Student: The target is a glycosyltransferase 2-like domain-containing protein from Bacteroidota: MNKPTVSNITTSLIISTYNRSDALELCVKSVLRQSFLPDEIIIADDGSKEDTRKLIHQLAVSSVVPIIHVWHEDLGFRLASIRNRAIAKASKEYIIQIDGDIVLHKDFVKDHIRFAQKGSFVTGSRVLIKEALTKKC

The starting nanobody, numbered sequentially along its chain, is: DVQLVESGGGLVQPGGSLRLSCAASESNFSDYNRAWYRQGPGEQRELVAVIEVLGRTKYADSVKGRFTISRDNAKNMVYLLMSNLRPEDTAVYYCNRILAEPWGQGTQVTVSS

Where does it sit?

Tutor: On the target's loop from Gln34 to Asp39, with helix residues Lys29, Leu32 and Arg33 and loop residues Val64 and Lys106 nearby. CDR2 lies along that loop, CDR3 meets the helix, and CDR1 reaches Lys106. All structures and binding outcomes here come from computer modelling rather than measurement.

Student: Step one makes V53L, I98N and L99Q. The binder's Val53 rests on target Ser35, Ile98 on Leu32, and Leu99 on Lys29, Leu32 and Arg33.

Tutor: It ranks far lower than the start, our baseline, and has no reliable pose. Polar amides probably cover Leu32 poorly, though V53L may contribute.

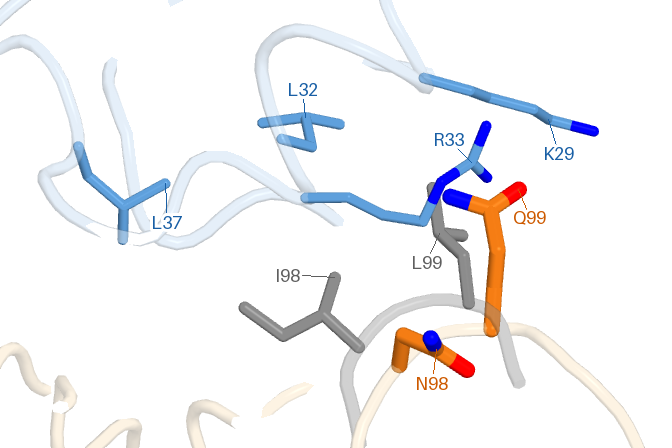
L99Q and I98N overlaid on the baseline pose near Lys29, Leu32 and Arg33, with old side chains gray, new ones orange and target residues blue. In every panel, a dashed line is a polar contact in that particular model; a bond that most other predictions lack is treated as absent in the text.

Student: Next come R34Q and L54A. In the binder, Arg34 has no steady target contact, and CDR2's Leu54 only grazes target Val6, Phe36 and Lys110.

Tutor: This is expected to be a weaker binder, with uncertain placement. Such sparse contacts don't explain the loss.

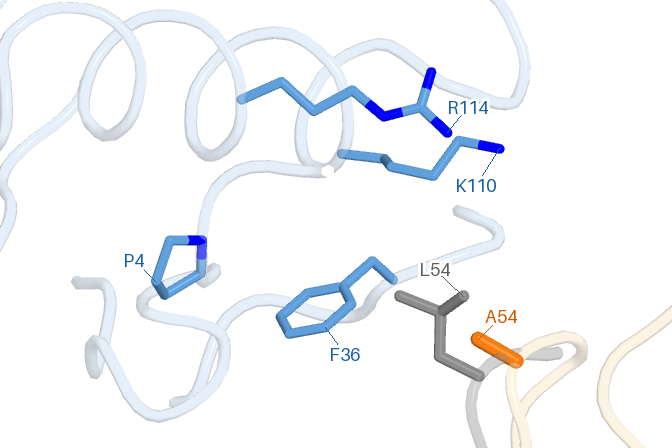
L54A near target Phe36 and Lys110.

Student: What about N33G with L54E? CDR1's Asn33 hydrogen-bonds to the backbone of target Gln34 and leans on Ser35, while Leu54 is peripheral.

Tutor: The pair is computed to be strongly unfavorable, and no trustworthy pose emerges. Glycine cannot supply the side-chain bond, and glutamate may suit Phe36's neighborhood poorly.

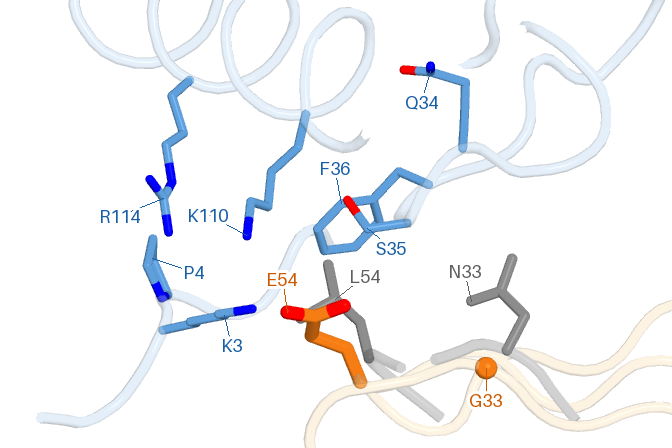
L54E and N33G near target Gln34, Ser35 and Phe36.

Student: Step four is Y32L and L99V. The binder's Tyr32 lies against target Lys106, and Leu99 against the helix.

Tutor: It is a much poorer predicted binder, without a settled position. Valine may be too short for the helix, but Tyr32 loses its ring simultaneously.

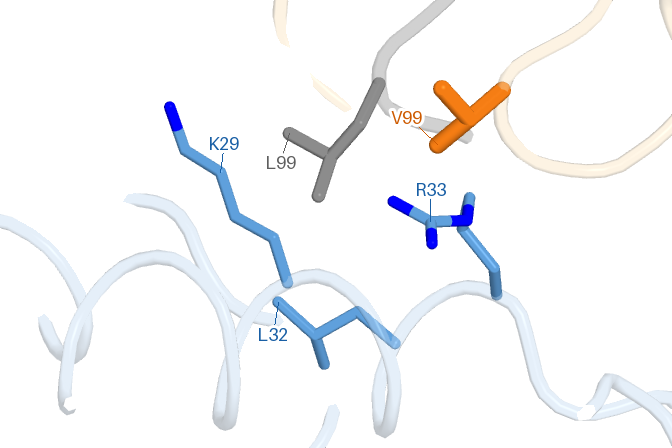
L99V beside target Lys29, Leu32 and Arg33.

Student: And Y32E, V53G and L54V? The old residues meet target Lys106, Ser35 and, faintly, Phe36, respectively.

Tutor: That variant is inferior by the score. Its pose is too uncertain to show whether glutamate pairs with Lys106. Glycine removes the side chain facing Ser35 and may loosen CDR2.

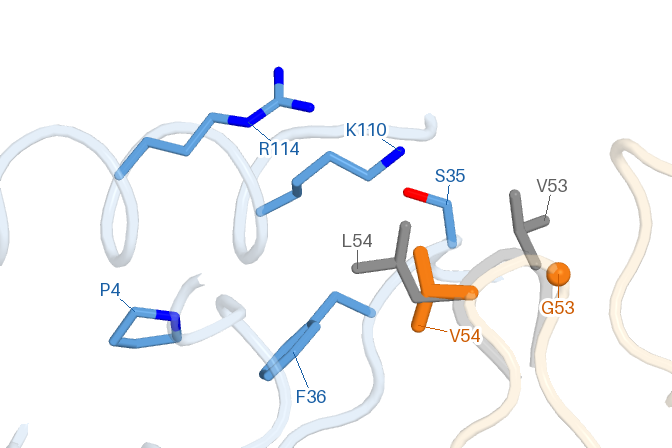
L54V and V53G near target Ser35 and Phe36.

Student: Step six combines N33S and E52L. Asn33 bonds to the target's Gln34 backbone, and CDR2's Glu52 presses against Leu37.

Tutor: It ranks far lower, with no dependable pose. Serine may fall short of Gln34, while leucine offers no polar group to the loop's backbone.

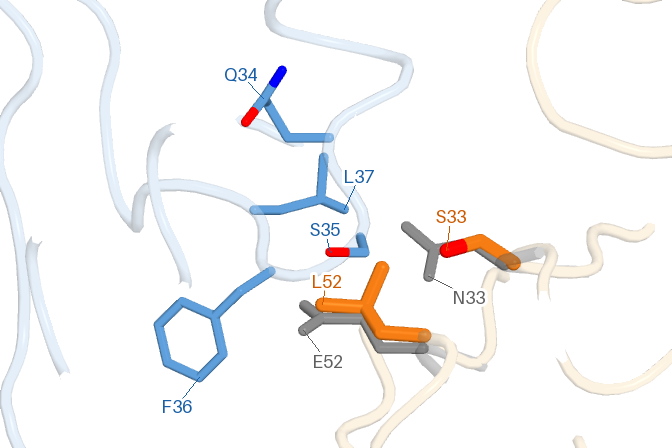
E52L and N33S overlaid on the baseline pose along target Gln34 to Leu37.

Student: Now Y32D, Y59D and L99G. Tyr32 contacts target Lys106, CDR2's Tyr59 brushes Val64, and Leu99 covers the helix.

Tutor: These replacements are computed to be unfavorable, and the complex is poorly defined. Stripping three bulky side chains plausibly costs packing, but their effects cannot be separated.

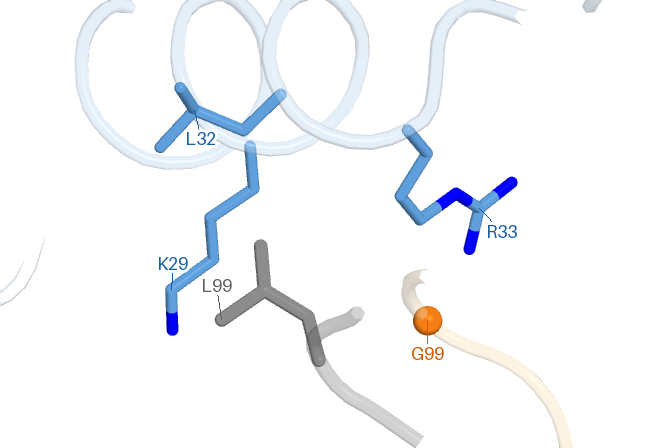
L99G beside target Lys29, Leu32 and Arg33.

Student: How about R34K, L54S and L99F? The binder's Arg34 has no stable partner on the target, Leu54 skims Phe36, and Leu99 touches Lys29, Leu32 and Arg33.

Tutor: A weaker binder is expected. With no reliable pose, the contacts cannot tell us why.

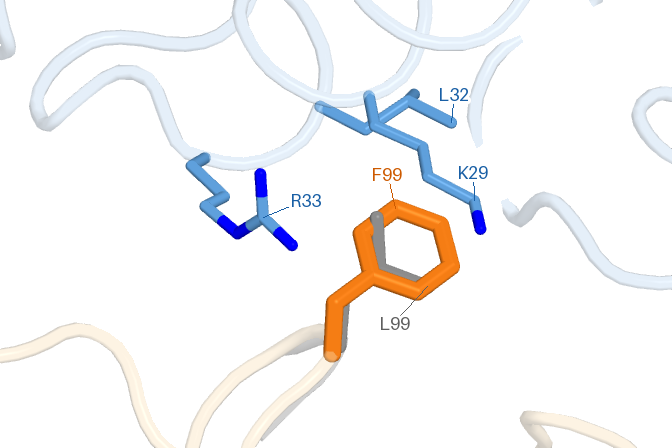
L99F beside target Lys29, Leu32 and Arg33.

Student: Step nine makes E52D, L54S and L99F. Glu52 rests on target Leu37, Leu54 is at the margin, and Leu99 is on the helix.

Tutor: This ranks far higher and becomes the baseline, with all three replacements kept. Asp52 touches target Ser35 and Leu37 and hydrogen-bonds to Leu37's backbone. Ser54 bonds to Ser35's backbone through its own backbone and side chain, and Val53 gains a backbone bond there too. Phe99 keeps the helix contacts, and Ile98 now meets Arg33. CDR1 loses its Lys106 contacts and Asn33's packing on Ser35.

Shorter side chains probably let CDR2 settle against the loop. Step eight shares L54S and L99F, so the difference lies in gaining Asp52, keeping Arg34, or both.

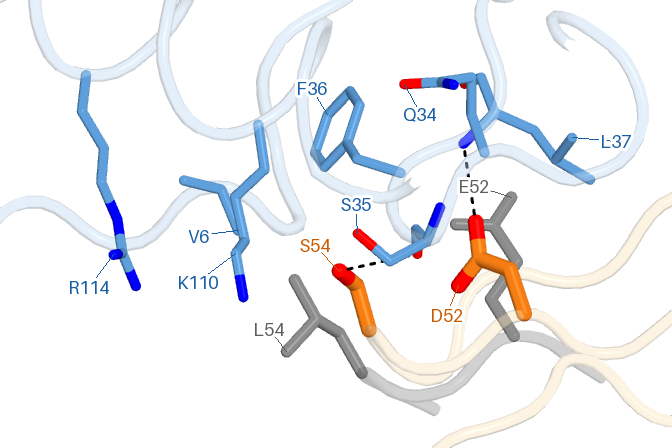
E52D and L54S near target Ser35, Phe36 and Leu37.

Student: Then S54T and Y59F? Ser54 bonds to the target's Ser35 backbone, and Tyr59 lightly touches Val64.

Tutor: The result is a better predicted binder, so both carry into the new baseline. Thr54 retains the backbone-to-backbone bond and trades the side-chain bond for packing against Phe36, while Phe59 still just brushes Val64. Threonine's extra methyl is a plausible cause, though neither replacement is tested alone.

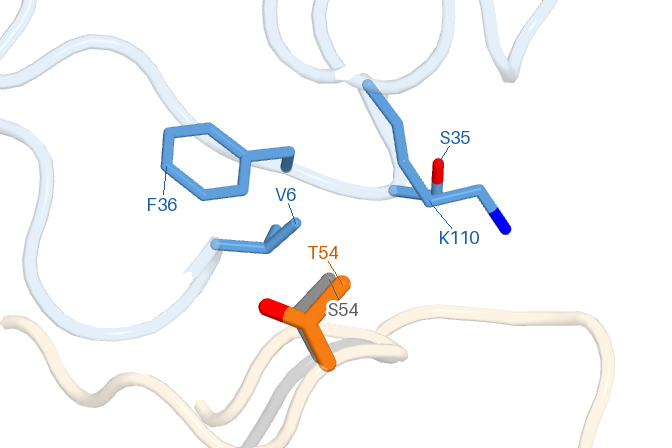
S54T near target Ser35 and Phe36.

Student: Next are D52Y and R56Y. Asp52 and CDR2's Arg56 both bond to the target's Leu37 backbone. Arg56 also lies on Phe36 and forms a salt bridge with Asp39.

Tutor: It is far inferior by the score, and its placement is unresolved. Tyrosine cannot make that salt bridge, and a ring at 52 probably crowds the loop.

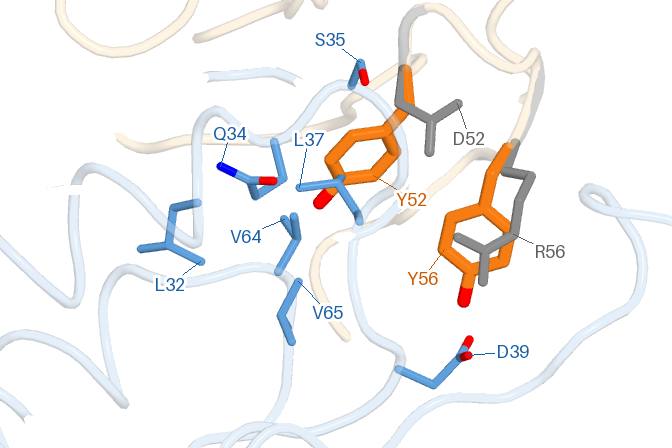
R56Y and D52Y overlaid on the baseline pose near target Ser35, Leu37 and Asp39.

Student: Step twelve is N33D, D52E and T54A. These binder residues bond to the backbones of target Gln34, Leu37 and Ser35, respectively.

Tutor: A much weaker binder is expected, with no clear pose. Aspartate lacks asparagine's hydrogen-bond donor, glutamate is longer than Asp52, and alanine offers Phe36 less surface. Any of these could matter.

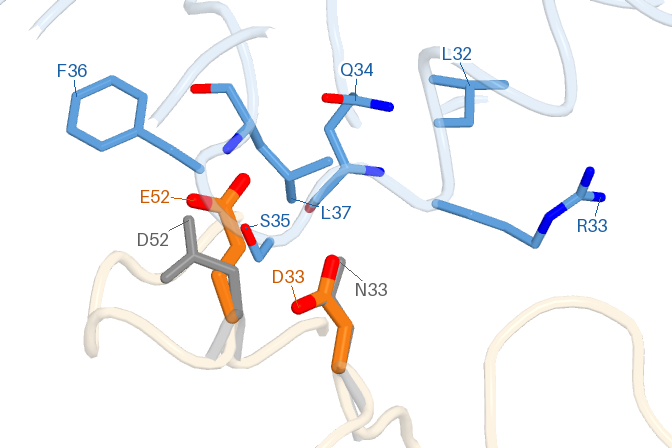
N33D and D52E overlaid on the baseline pose near target Gln34, Ser35 and Leu37.

Student: What of F59D and I98L? Phe59 grazes target Val64, and Ile98 sits against Arg33.

Tutor: This ranks far lower and lacks a convincing pose. Those modest contacts don't explain so large a drop. Aspartate at 59 also features in step seven's loss, but never alone.

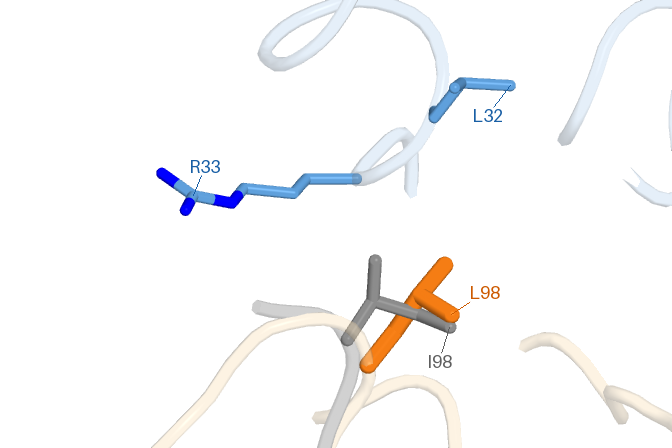
I98L beside target Leu32 and Arg33.

Student: Now R56G, K58Y and F99Y. Arg56 and CDR2's Lys58 both form salt bridges with target Asp39, Lys58 also lies on Leu37 and Val64, and Phe99 covers the helix.

Tutor: The set is computed to be highly unfavorable, leaving the pose in doubt. Removing both positive partners of Asp39 is the likeliest cause, so the tyrosine at 99 is hard to judge.

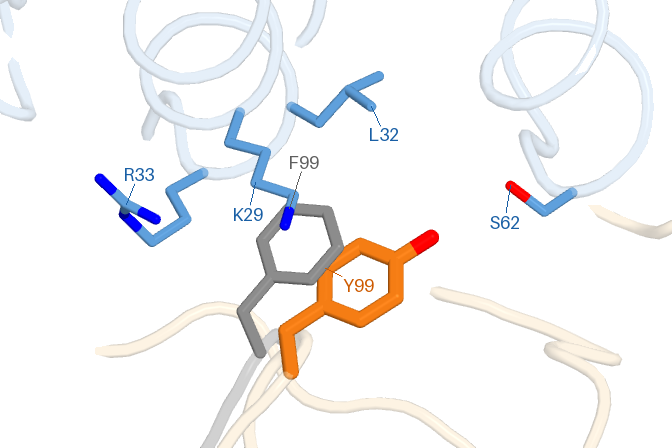
F99Y overlaid on the baseline pose near target Lys29, Leu32 and Arg33.

Student: And D52E, T54S and K58R? Asp52 holds target Ser35 and Leu37, Thr54 meets Ser35 and Phe36, and Lys58 touches Leu37, Asp39 and Val64.

Tutor: It is a far poorer predicted binder. Arg58 keeps lysine's contacts and adds a bond to Leu37's backbone. Glu52 still bonds there but leaves Ser35, Ser54 has no steady contact, and Val53 loses its backbone bond. Meanwhile, Tyr32 returns to Lys106 and Asn33 to Ser35, as at the start. Since Ser54 bonds to the loop alongside Asp52 in step nine, the longer glutamate may be holding CDR2 away.

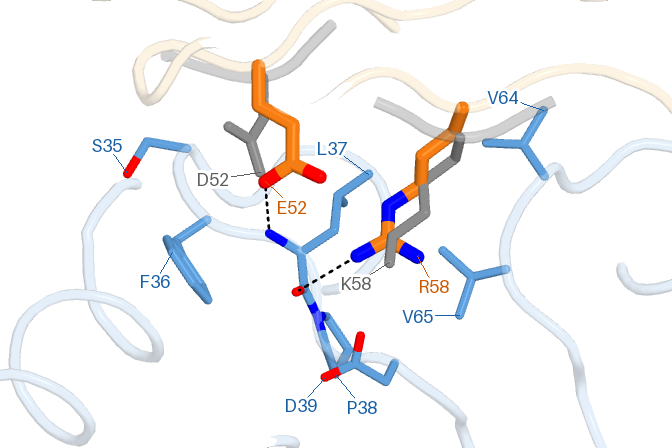
K58R and D52E near target Ser35, Leu37, Asp39 and Val64.

Student: Which design is best overall?

Tutor: Step ten's, carrying E52D, L54T, Y59F and L99F. It ranks far higher than the start and has a confidently predicted interface: DVQLVESGGGLVQPGGSLRLSCAASESNFSDYNRAWYRQGPGEQRELVAVIDVTGRTKFADSVKGRFTISRDNAKNMVYLLMSNLRPEDTAVYYCNRIFAEPWGQGTQVTVSS

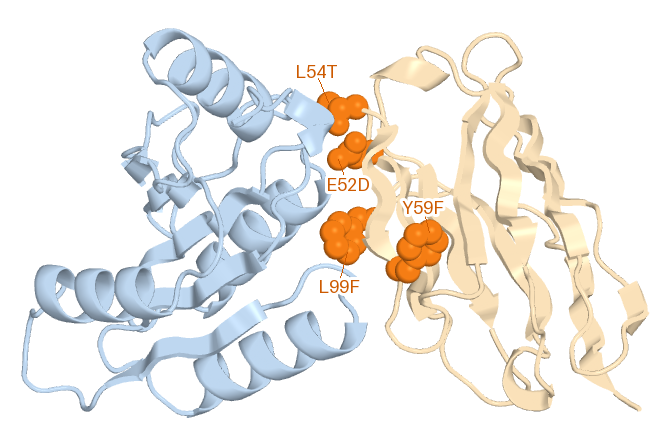
The final complex, with the target pale blue, the binder pale orange and side chains differing from the start as orange spheres.

Student: So what does this target want from a binder?

Tutor: The predictions favor a CDR2 fitted closely to the target's Ser35 to Leu37 backbone, with short, polar Asp52, compact Val53, and Thr54 against Phe36. They favor positive side chains at 56 and 58 for Asp39, and Asn33's amide for the Gln34 backbone. Hydrophobic Leu47 and Val50 cover target Val64, while Ile98 and Phe99 meet the helix. Contact with Lys106 appears dispensable.

They disfavor designs with longer or bulkier residues at 52, lost positive charge facing Asp39, substitutes for Asn33, aspartate at 59, or small or polar residues at 99. Because replacements always come in groups, these preferences for individual positions remain inferences.